The starting design is an antibody Fv directed at a maturase from Brevibacillus, possibly a single domain of it.

Target: MERDGQAAKGEQELLRLYILFGLLFRAVMADWERMRQVPLKLSYHWLFEELSRWAERQHHRLRRHLRQRGCVLLSARREQGVYVVQYRLRGYVREAVYFIEVLRAECQELVRLWIMQQHVLRQDPGAMGPERHARQIGREEEGEKAT

Starting design: VH: QVQLQQSDAELVKPGASVKISCKASGYTFTDDEMHWVKQKPEQGLEWIGYILPLIDYTKYNEKFKGKATLTADKSSSTAYMQLNSLTSEDSAVYFCKMLDFDYWGQGTTLTVSS VL: DIVMTQSQKFMSTSLGNRVSVTCKASQNINKYVAWFQQKPGQSPKTLIYSASTRASGVPDRFTGSGSGTDFTLTINNVQSEDLAEYFCQQGSSTHWTFGGGTKLEIK

A model of the two together, with the target as the first chain:
Amino acid sequence: MERDGQAAKGEQELLRLYILFGLLFRAVMADWERMRQVPLKLSYHWLFEELSRWAERQHHRLRRHLRQRGCVLLSARREQGVYVVQYRLRGYVREAVYFIEVLRAECQELVRLWIMQQHVLRQDPGAMGPERHARQIGREEEGEKAT
Amino acid sequence: QVQLQQSDAELVKPGASVKISCKASGYTFTDDEMHWVKQKPEQGLEWIGYILPLIDYTKYNEKFKGKATLTADKSSSTAYMQLNSLTSEDSAVYFCKMLDFDYWGQGTTLTVSS
Amino acid sequence: DIVMTQSQKFMSTSLGNRVSVTCKASQNINKYVAWFQQKPGQSPKTLIYSASTRASGVPDRFTGSGSGTDFTLTINNVQSEDLAEYFCQQGSSTHWTFGGGTKLEIK
């Protein structure tokens, strides 16, 4: 059994990331719906599909990690510039509170990181190949246990 | 090694205000909830509310809204509870409690007397 | 508010015996009850959380059981240091409520 202090720190970070990827997925899907209503010269369907799929995979992976630690999300709500998340851990209902503007900025950073990952894949396809790049991302999803 | 050290007992007159402190030592303030609990002899324990010190977010038992105000100072790792408009009904032992570490302060006895 | 009722205010027993302290919730709270021990002049100490999970450092003779509305703290092989008051607490939401307490005396 991990010490309470170290375990709590890890669960709080996993929870924060879980919230971020959930918000990212929903934001990408909402933005895509809005963009479909505007006549554009180029198609961005593949971009929104790939980004949303990546965000959703991370979101589900992190949910599994939280459940493995006995951490279960119960609800979330917005309050005066903050996002309040209720979760159960070690027998108590707890609340995690985040500044909405910080969450938004972090979601934007996740998009930037995702773009950089695509750039790396294009620069070095031979070292890992397209399937290996996907498996590398998958190993990092599962490797939140292994890395 | 984690300890919650509360301020000394207080004897105050009705109508006054008091500020009880709870200093955490042996660790850095975290995102953990700091709870406050009231205990009167023969009446048991009542939950007052909590504060998340790092984001300064509070939640109160409705019964104590207006009576209690929870604050925290991250630089000193100290949580505070201010009690206003004191009456004899506020005479009790008050505890702070960290949720994740299951540490209780030693309690602060408040006596409100003319 | 969820009312937590401990119907016995006082219990008396002898060293080595088994005693059971009961707690009833006014509505279904699943397993989300904690048990505390408080010795005279001291702060409470957590014994059990989630109805049956023993807190770190708590002797095996303390066990918790129950779900829904009826919960029990059982103390096996009662020792002299078990002279204390015992409280249940529900944590099924962020708003905590406590039982009235049961004082255990040892003859």

All structures and binding effects here are computed, not measured, and may be mistaken. Numbering runs sequentially along each chain. Antibody residues are marked HC (heavy chain) or LC (light chain); unmarked residues are the target's.

The Fv sits mainly on the stretch from Arg88 to Phe99. HC Leu52, Ile55 and Tyr57 surround Val97, while HC Tyr50 and Lys59 engage Glu95. HC Asp100 pairs with Arg90 and Arg94, and the light chain covers Arg88 to Val93. Each candidate is built on, and compared with, the best design so far, the incumbent.

## Candidate 1

HC Ile55Val/Tyr57Val with LC Tyr32Phe/Gly91Lys is predicted to diminish binding sharply. No reliable pose emerges, so explanations are tentative. Valine cannot make HC Tyr57's hydrogen bond to Glu79, and LC Lys91 puts bulk and positive charge near Arg88.

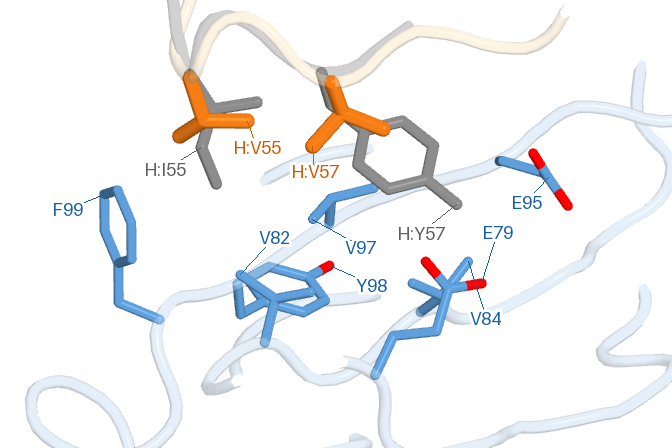
HC Tyr57Val and Ile55Val overlaid on the incumbent's pose near Glu79 and Val97, with old side chains gray, new ones orange and target residues blue. The close-ups each come from a single predicted structure, whose polar contacts are dashed; only those that persist from model to model count as bonds in the text.

## Candidate 2

With HC Leu52Tyr/Ile55Val and LC Gly91Ala/Ser92Tyr, computed binding goes up. The tyrosine ring at HC 52 covers Ala96 as well as Val97, and HC Val55 adds Val82. LC Ala91, replacing a glycine that only grazed the target, packs against Tyr92 and makes backbone hydrogen bonds to Arg88 and Val93. A closer fit on both chains may explain the gain. This becomes the incumbent.

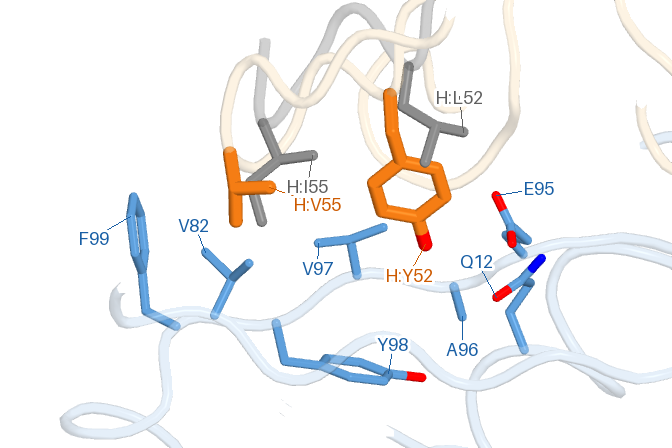
HC Ile55Val and Leu52Tyr beside Val82, Ala96 and Val97.

## Candidate 3

LC Tyr49Pro/Ser50Ala/Ala91Gly/Tyr92Ala is far less likely to bind, by the model, which finds no dependable pose. The ring that lay against Arg90 is gone, as is the methyl group at LC 91. Proline may also distort the framework.

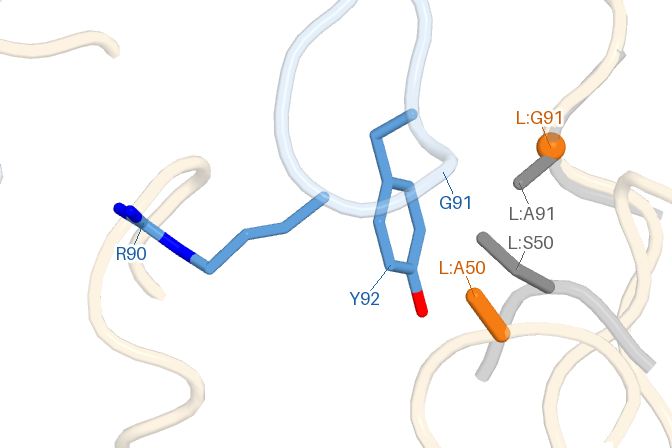
LC Ala91Gly and Ser50Ala overlaid on the incumbent's pose near Arg90, Gly91 and Tyr92.

## Candidate 4

HC Leu99Pro with LC Thr94Ile is predicted to boost binding. The isoleucine keeps threonine's contacts with Val93 and Glu95 and adds Arg94, whose long aliphatic stem can suit a nonpolar neighbor. The proline gives up Tyr92 but stays against Arg94, perhaps stiffening its loop, and HC Glu33 gains a salt bridge to that arginine. Both replacements carry forward.

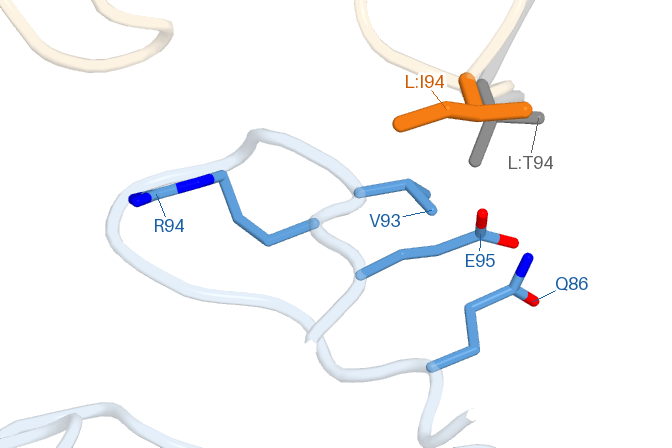
LC Thr94Ile alongside Val93, Arg94 and Glu95.

## Candidate 5

After HC Tyr50His/Asp100Ser, computed binding goes down. Histidine still hydrogen-bonds to Glu95 but no longer packs against it, and uncharged serine forfeits the salt bridges to Arg90 and Arg94. Either loss could matter, and the incumbent stays.

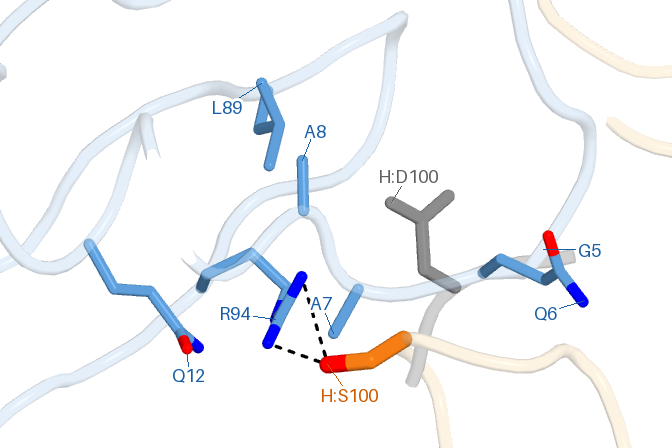
HC Asp100Ser with Gly5, Gln12 and Arg94.

## Candidate 6

HC Asp32Leu/Val55Thr/Phe101Leu with LC Ser93Ile is more likely to bind, by the model. Threonine, shaped like valine, keeps the packing on Val82, Val97, Tyr98 and Phe99, and its hydroxyl allows a hydrogen bond to the Val97 backbone. HC Leu32 trades polar bonds to Gln12 and Arg94 for packing on Gln12. HC Leu101 loses its predecessor's packing, and LC 93 remains marginal. The threonine is a plausible but unproven contributor, and all four enter the incumbent.

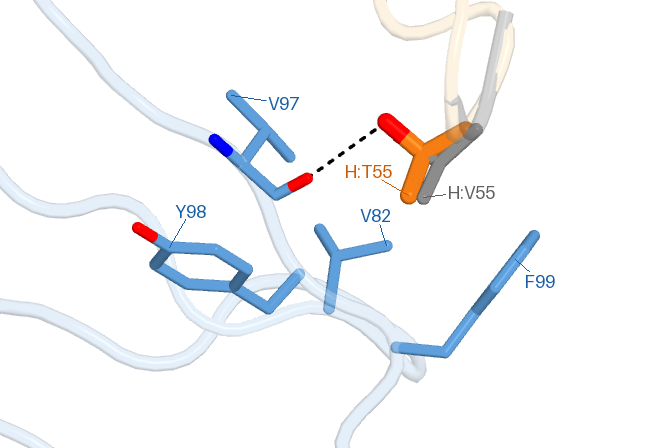
HC Val55Thr among Val82, Val97, Tyr98 and Phe99.

## Candidate 7

Computed binding goes down steeply for HC Glu33Asn/Tyr57Arg/Pro99Ile with LC Trp96Ala. HC Arg57 forms salt bridges with Glu79 and Glu95, but it sits near the like-charged Arg77 and abandons Val82 and Val97. LC Ala96 loses tryptophan's packing on Tyr92. The new charge pairs apparently cannot offset the accompanying losses.

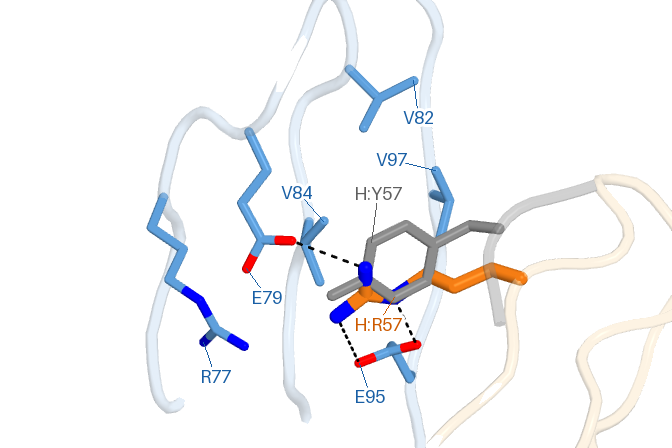
HC Tyr57Arg amid Arg77, Glu79, Glu95 and Val97.

## Candidate 8

HC Leu54Arg/Leu101Phe/Asp102Glu with LC Tyr49Arg leaves predicted binding about the same. The three HC positions touch the target lightly or not at all, before and after. LC Arg49 lies against Arg90 as tyrosine did, suggesting that a ring is optional there. The incumbent is retained.

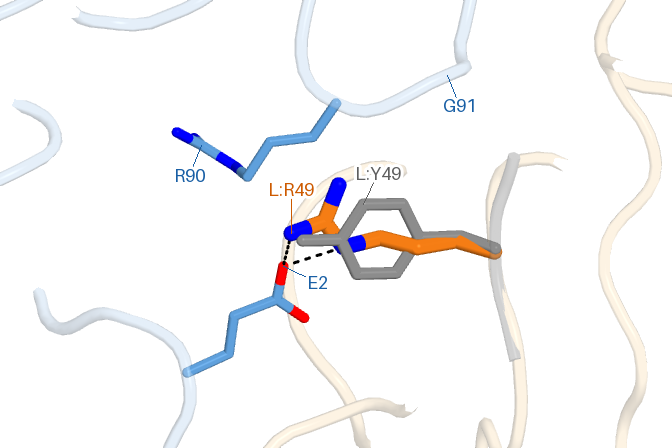
LC Tyr49Arg near Glu2, Arg90 and Gly91.

## Candidate 9

Computed binding holds steady with HC Tyr50Phe/Tyr103Arg. Phenylalanine keeps the packing on Glu95 without the hydrogen bond, while HC Arg103 exchanges contact with Arg3 for a salt bridge to Glu2. The effects may be small or may cancel, and neither replacement is kept.

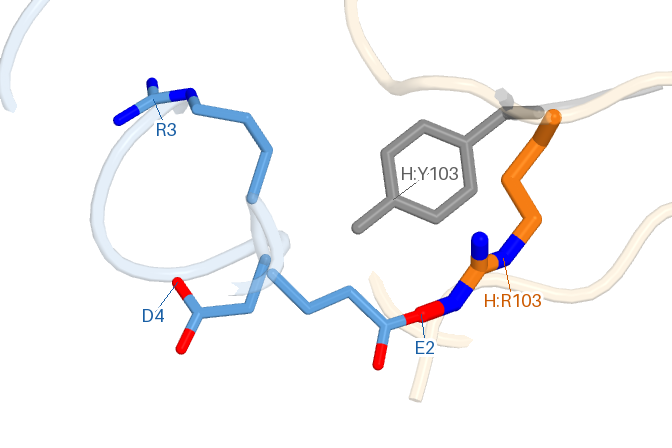
HC Tyr103Arg by Glu2, Arg3 and Asp4.

## Candidate 10

HC Tyr52Trp/Leu54Asn/Tyr103Leu with LC Ser56Gly is predicted to diminish binding. Tryptophan still covers Ala96 and Val97 and even bonds to the Val97 backbone. However, HC Glu33 loses its bond to the Glu95 backbone, HC Thr55 leaves Val82, and HC Leu103 lets go of Arg3. The larger ring may be unsettling its neighbors.

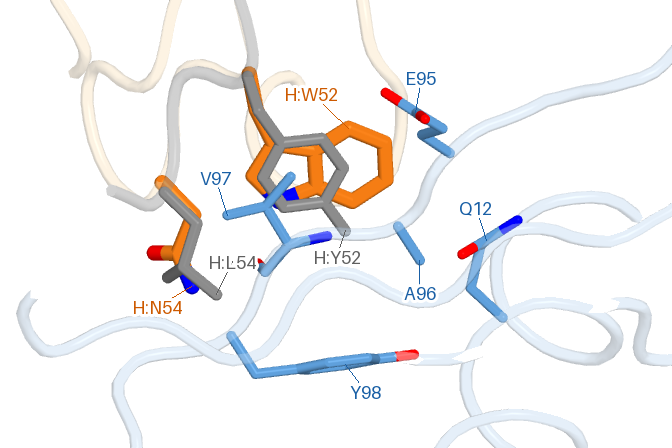
HC Tyr52Trp and Leu54Asn near Ala96, Val97 and Tyr98.

## Candidate 11

By the model, HC Tyr27Asp/Tyr52His/Tyr103Asn with LC Tyr32Phe is less likely to bind. The smaller histidine keeps Val97 but not Ala96, HC Thr55 loses its hydrogen bond, and HC Asn103 misses Arg3. LC Phe32 preserves the packing on Arg88 and Gly91, so the heavy chain is the likelier cause.

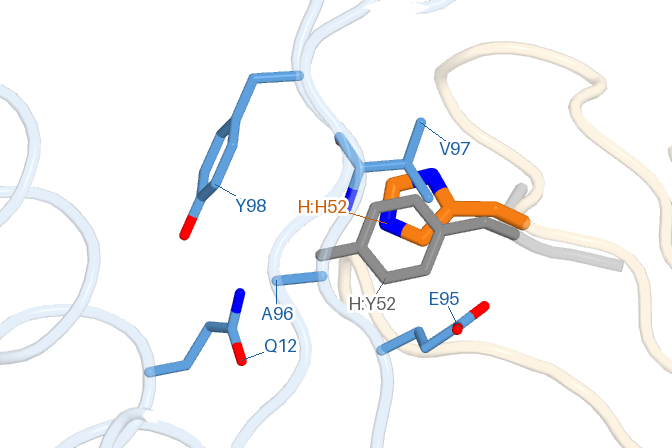
HC Tyr52His next to Ala96 and Val97.

## Candidate 12

For HC Thr55Ile/Tyr57Asn with LC Tyr32Phe/Tyr49Leu, computed binding goes down a long way. Asparagine gives up tyrosine's bonds to Arg77 and Glu79 and its valine packing. HC Ile55, lacking a hydroxyl, keeps only Val97 packing, and LC Leu49 shifts from Arg90 to Tyr92. The weakened grip around Val97 probably accounts for much of the drop.

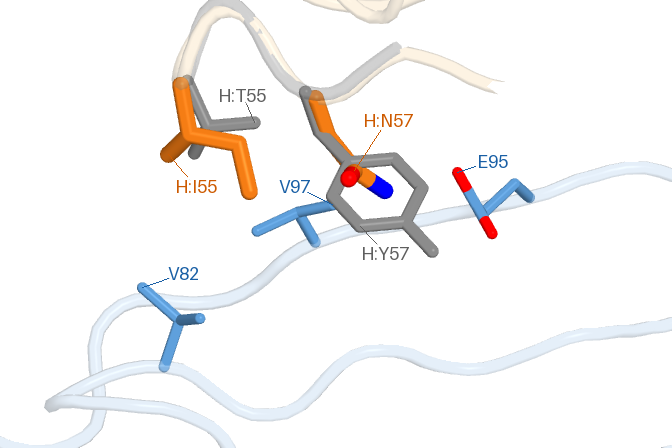
HC Thr55Ile and Tyr57Asn near Val82, Glu95 and Val97, with the incumbent overlaid on the new pose.

## Candidate 13

HC Tyr57Leu with LC Ile93Val is predicted to diminish binding. Leucine holds Val97 but loses Val82, Val84 and the hydrogen bonds to Arg77 and Glu79. Since LC 93 merely brushes Val93 either way, the inference is that HC 57 needs more than hydrophobicity.

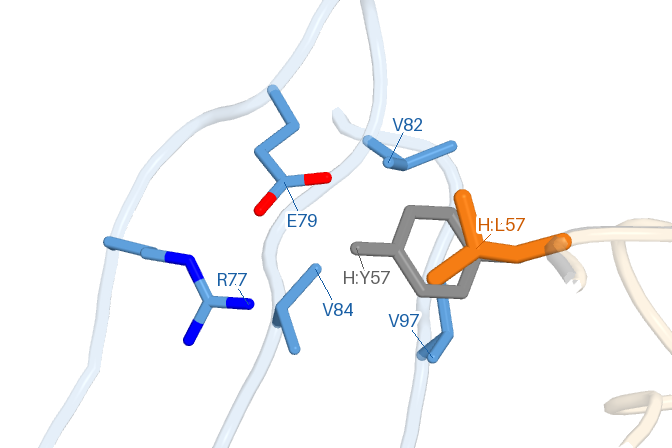
HC Tyr57Leu facing Arg77, Glu79, Val82, Val84 and Val97.

## Candidate 14

The pair HC Tyr52Ile/Thr55Ile makes binding less likely, by the model. HC 52 loses Ala96, while HC 55 loses Val82, Tyr98 and its bond to the Val97 backbone. HC Glu33 regains its salt bridge to Arg94, which seems not to compensate.

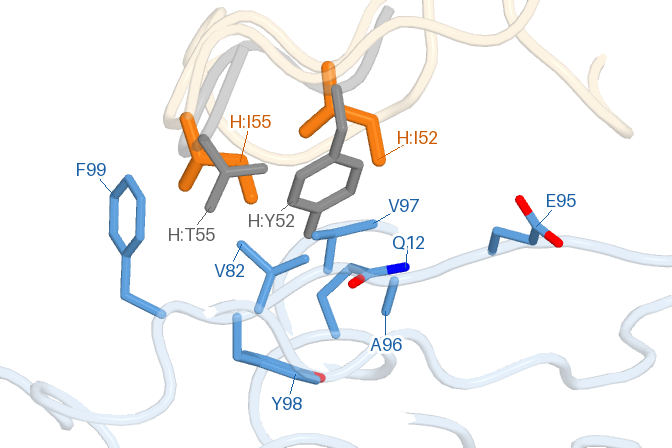
HC Thr55Ile and Tyr52Ile around Val82, Ala96, Val97 and Tyr98.

## Candidate 15

Computed binding goes down markedly under HC Tyr52Leu/Thr55Ile with LC Ala91Gly/Tyr92Ser. The heavy chain losses resemble those of candidate 14. In addition, both LC positions lose their backbone bonds to Arg88, and LC Gly91 no longer packs against Tyr92, which may explain the deeper fall.

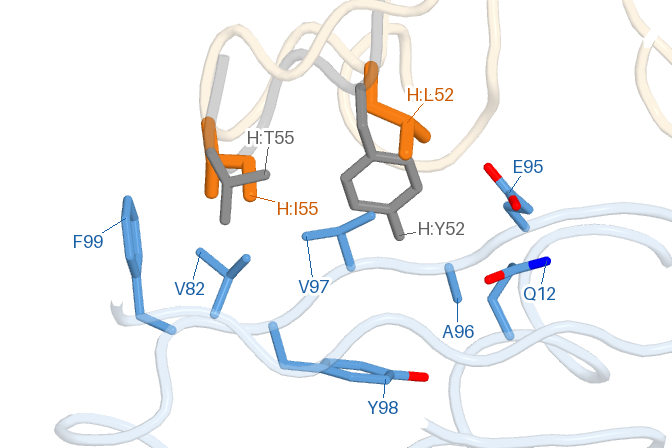
HC Thr55Ile and Tyr52Leu with Val82, Ala96, Val97 and Phe99.

## Candidate 16

HC Tyr103Lys with LC Ser56Val barely changes predicted binding. Lysine drops the contact with Arg3, while valine picks up Met1. Contacts with the target's N-terminus appear to count for little, and the incumbent stands.

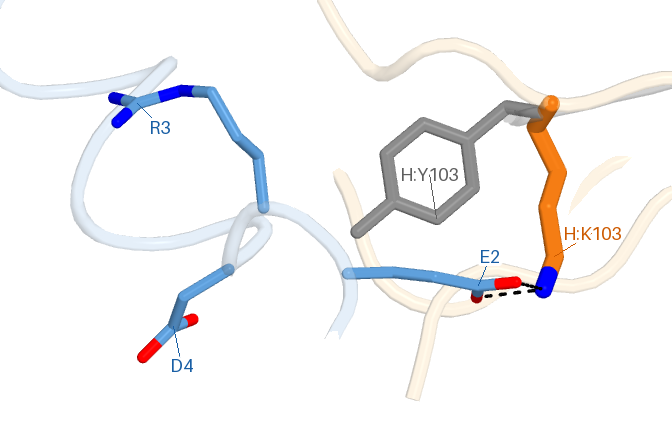
HC Tyr103Lys near Glu2, Arg3 and Asp4.

## The final design

The overall best is candidate 6, which also carries the replacements from candidates 2 and 4. It has a confidently modelled interface and is predicted to bind far better than the start.

Final design: VH: QVQLQQSDAELVKPGASVKISCKASGYTFTDLEMHWVKQKPEQGLEWIGYIYPLTDYTKYNEKFKGKATLTADKSSSTAYMQLNSLTSEDSAVYFCKMPDLDYWGQGTTLTVSS VL: DIVMTQSQKFMSTSLGNRVSVTCKASQNINKYVAWFQQKPGQSPKTLIYSASTRASGVPDRFTGSGSGTDFTLTINNVQSEDLAEYFCQQAYIIHWTFGGGTKLEIK

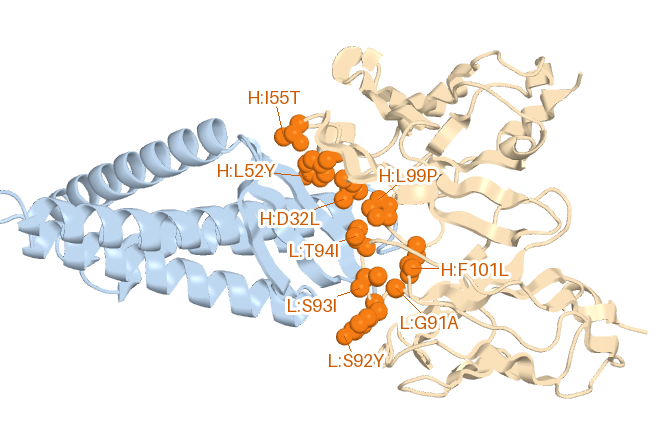
The final complex, with the target pale blue, the binder pale orange and side chains that differ from the start as orange spheres.

Because replacements came in groups, individual preferences remain inferences. Around Val97, the predictions favor tyrosine at HC 52 to cover Ala96, a small threonine at HC 55 to pack and bond to the backbone, and tyrosine at HC 57 to span the valines while bonding to Arg77 and Glu79. Along Arg88 to Glu95, they favor alanine at LC 91, tyrosine at LC 92, nonpolar packing from LC Ile94, LC Trp96 and HC Pro99, a six-membered ring at HC 50, and an acid at HC 100 facing Arg90.

They disfavor replacing the tyrosines at HC 52 and 57, restoring isoleucine at HC 55, returning LC 91 to glycine, and trading core packing for salt bridges. HC 54 and HC 101 to 103, at the rim, appear more tolerant.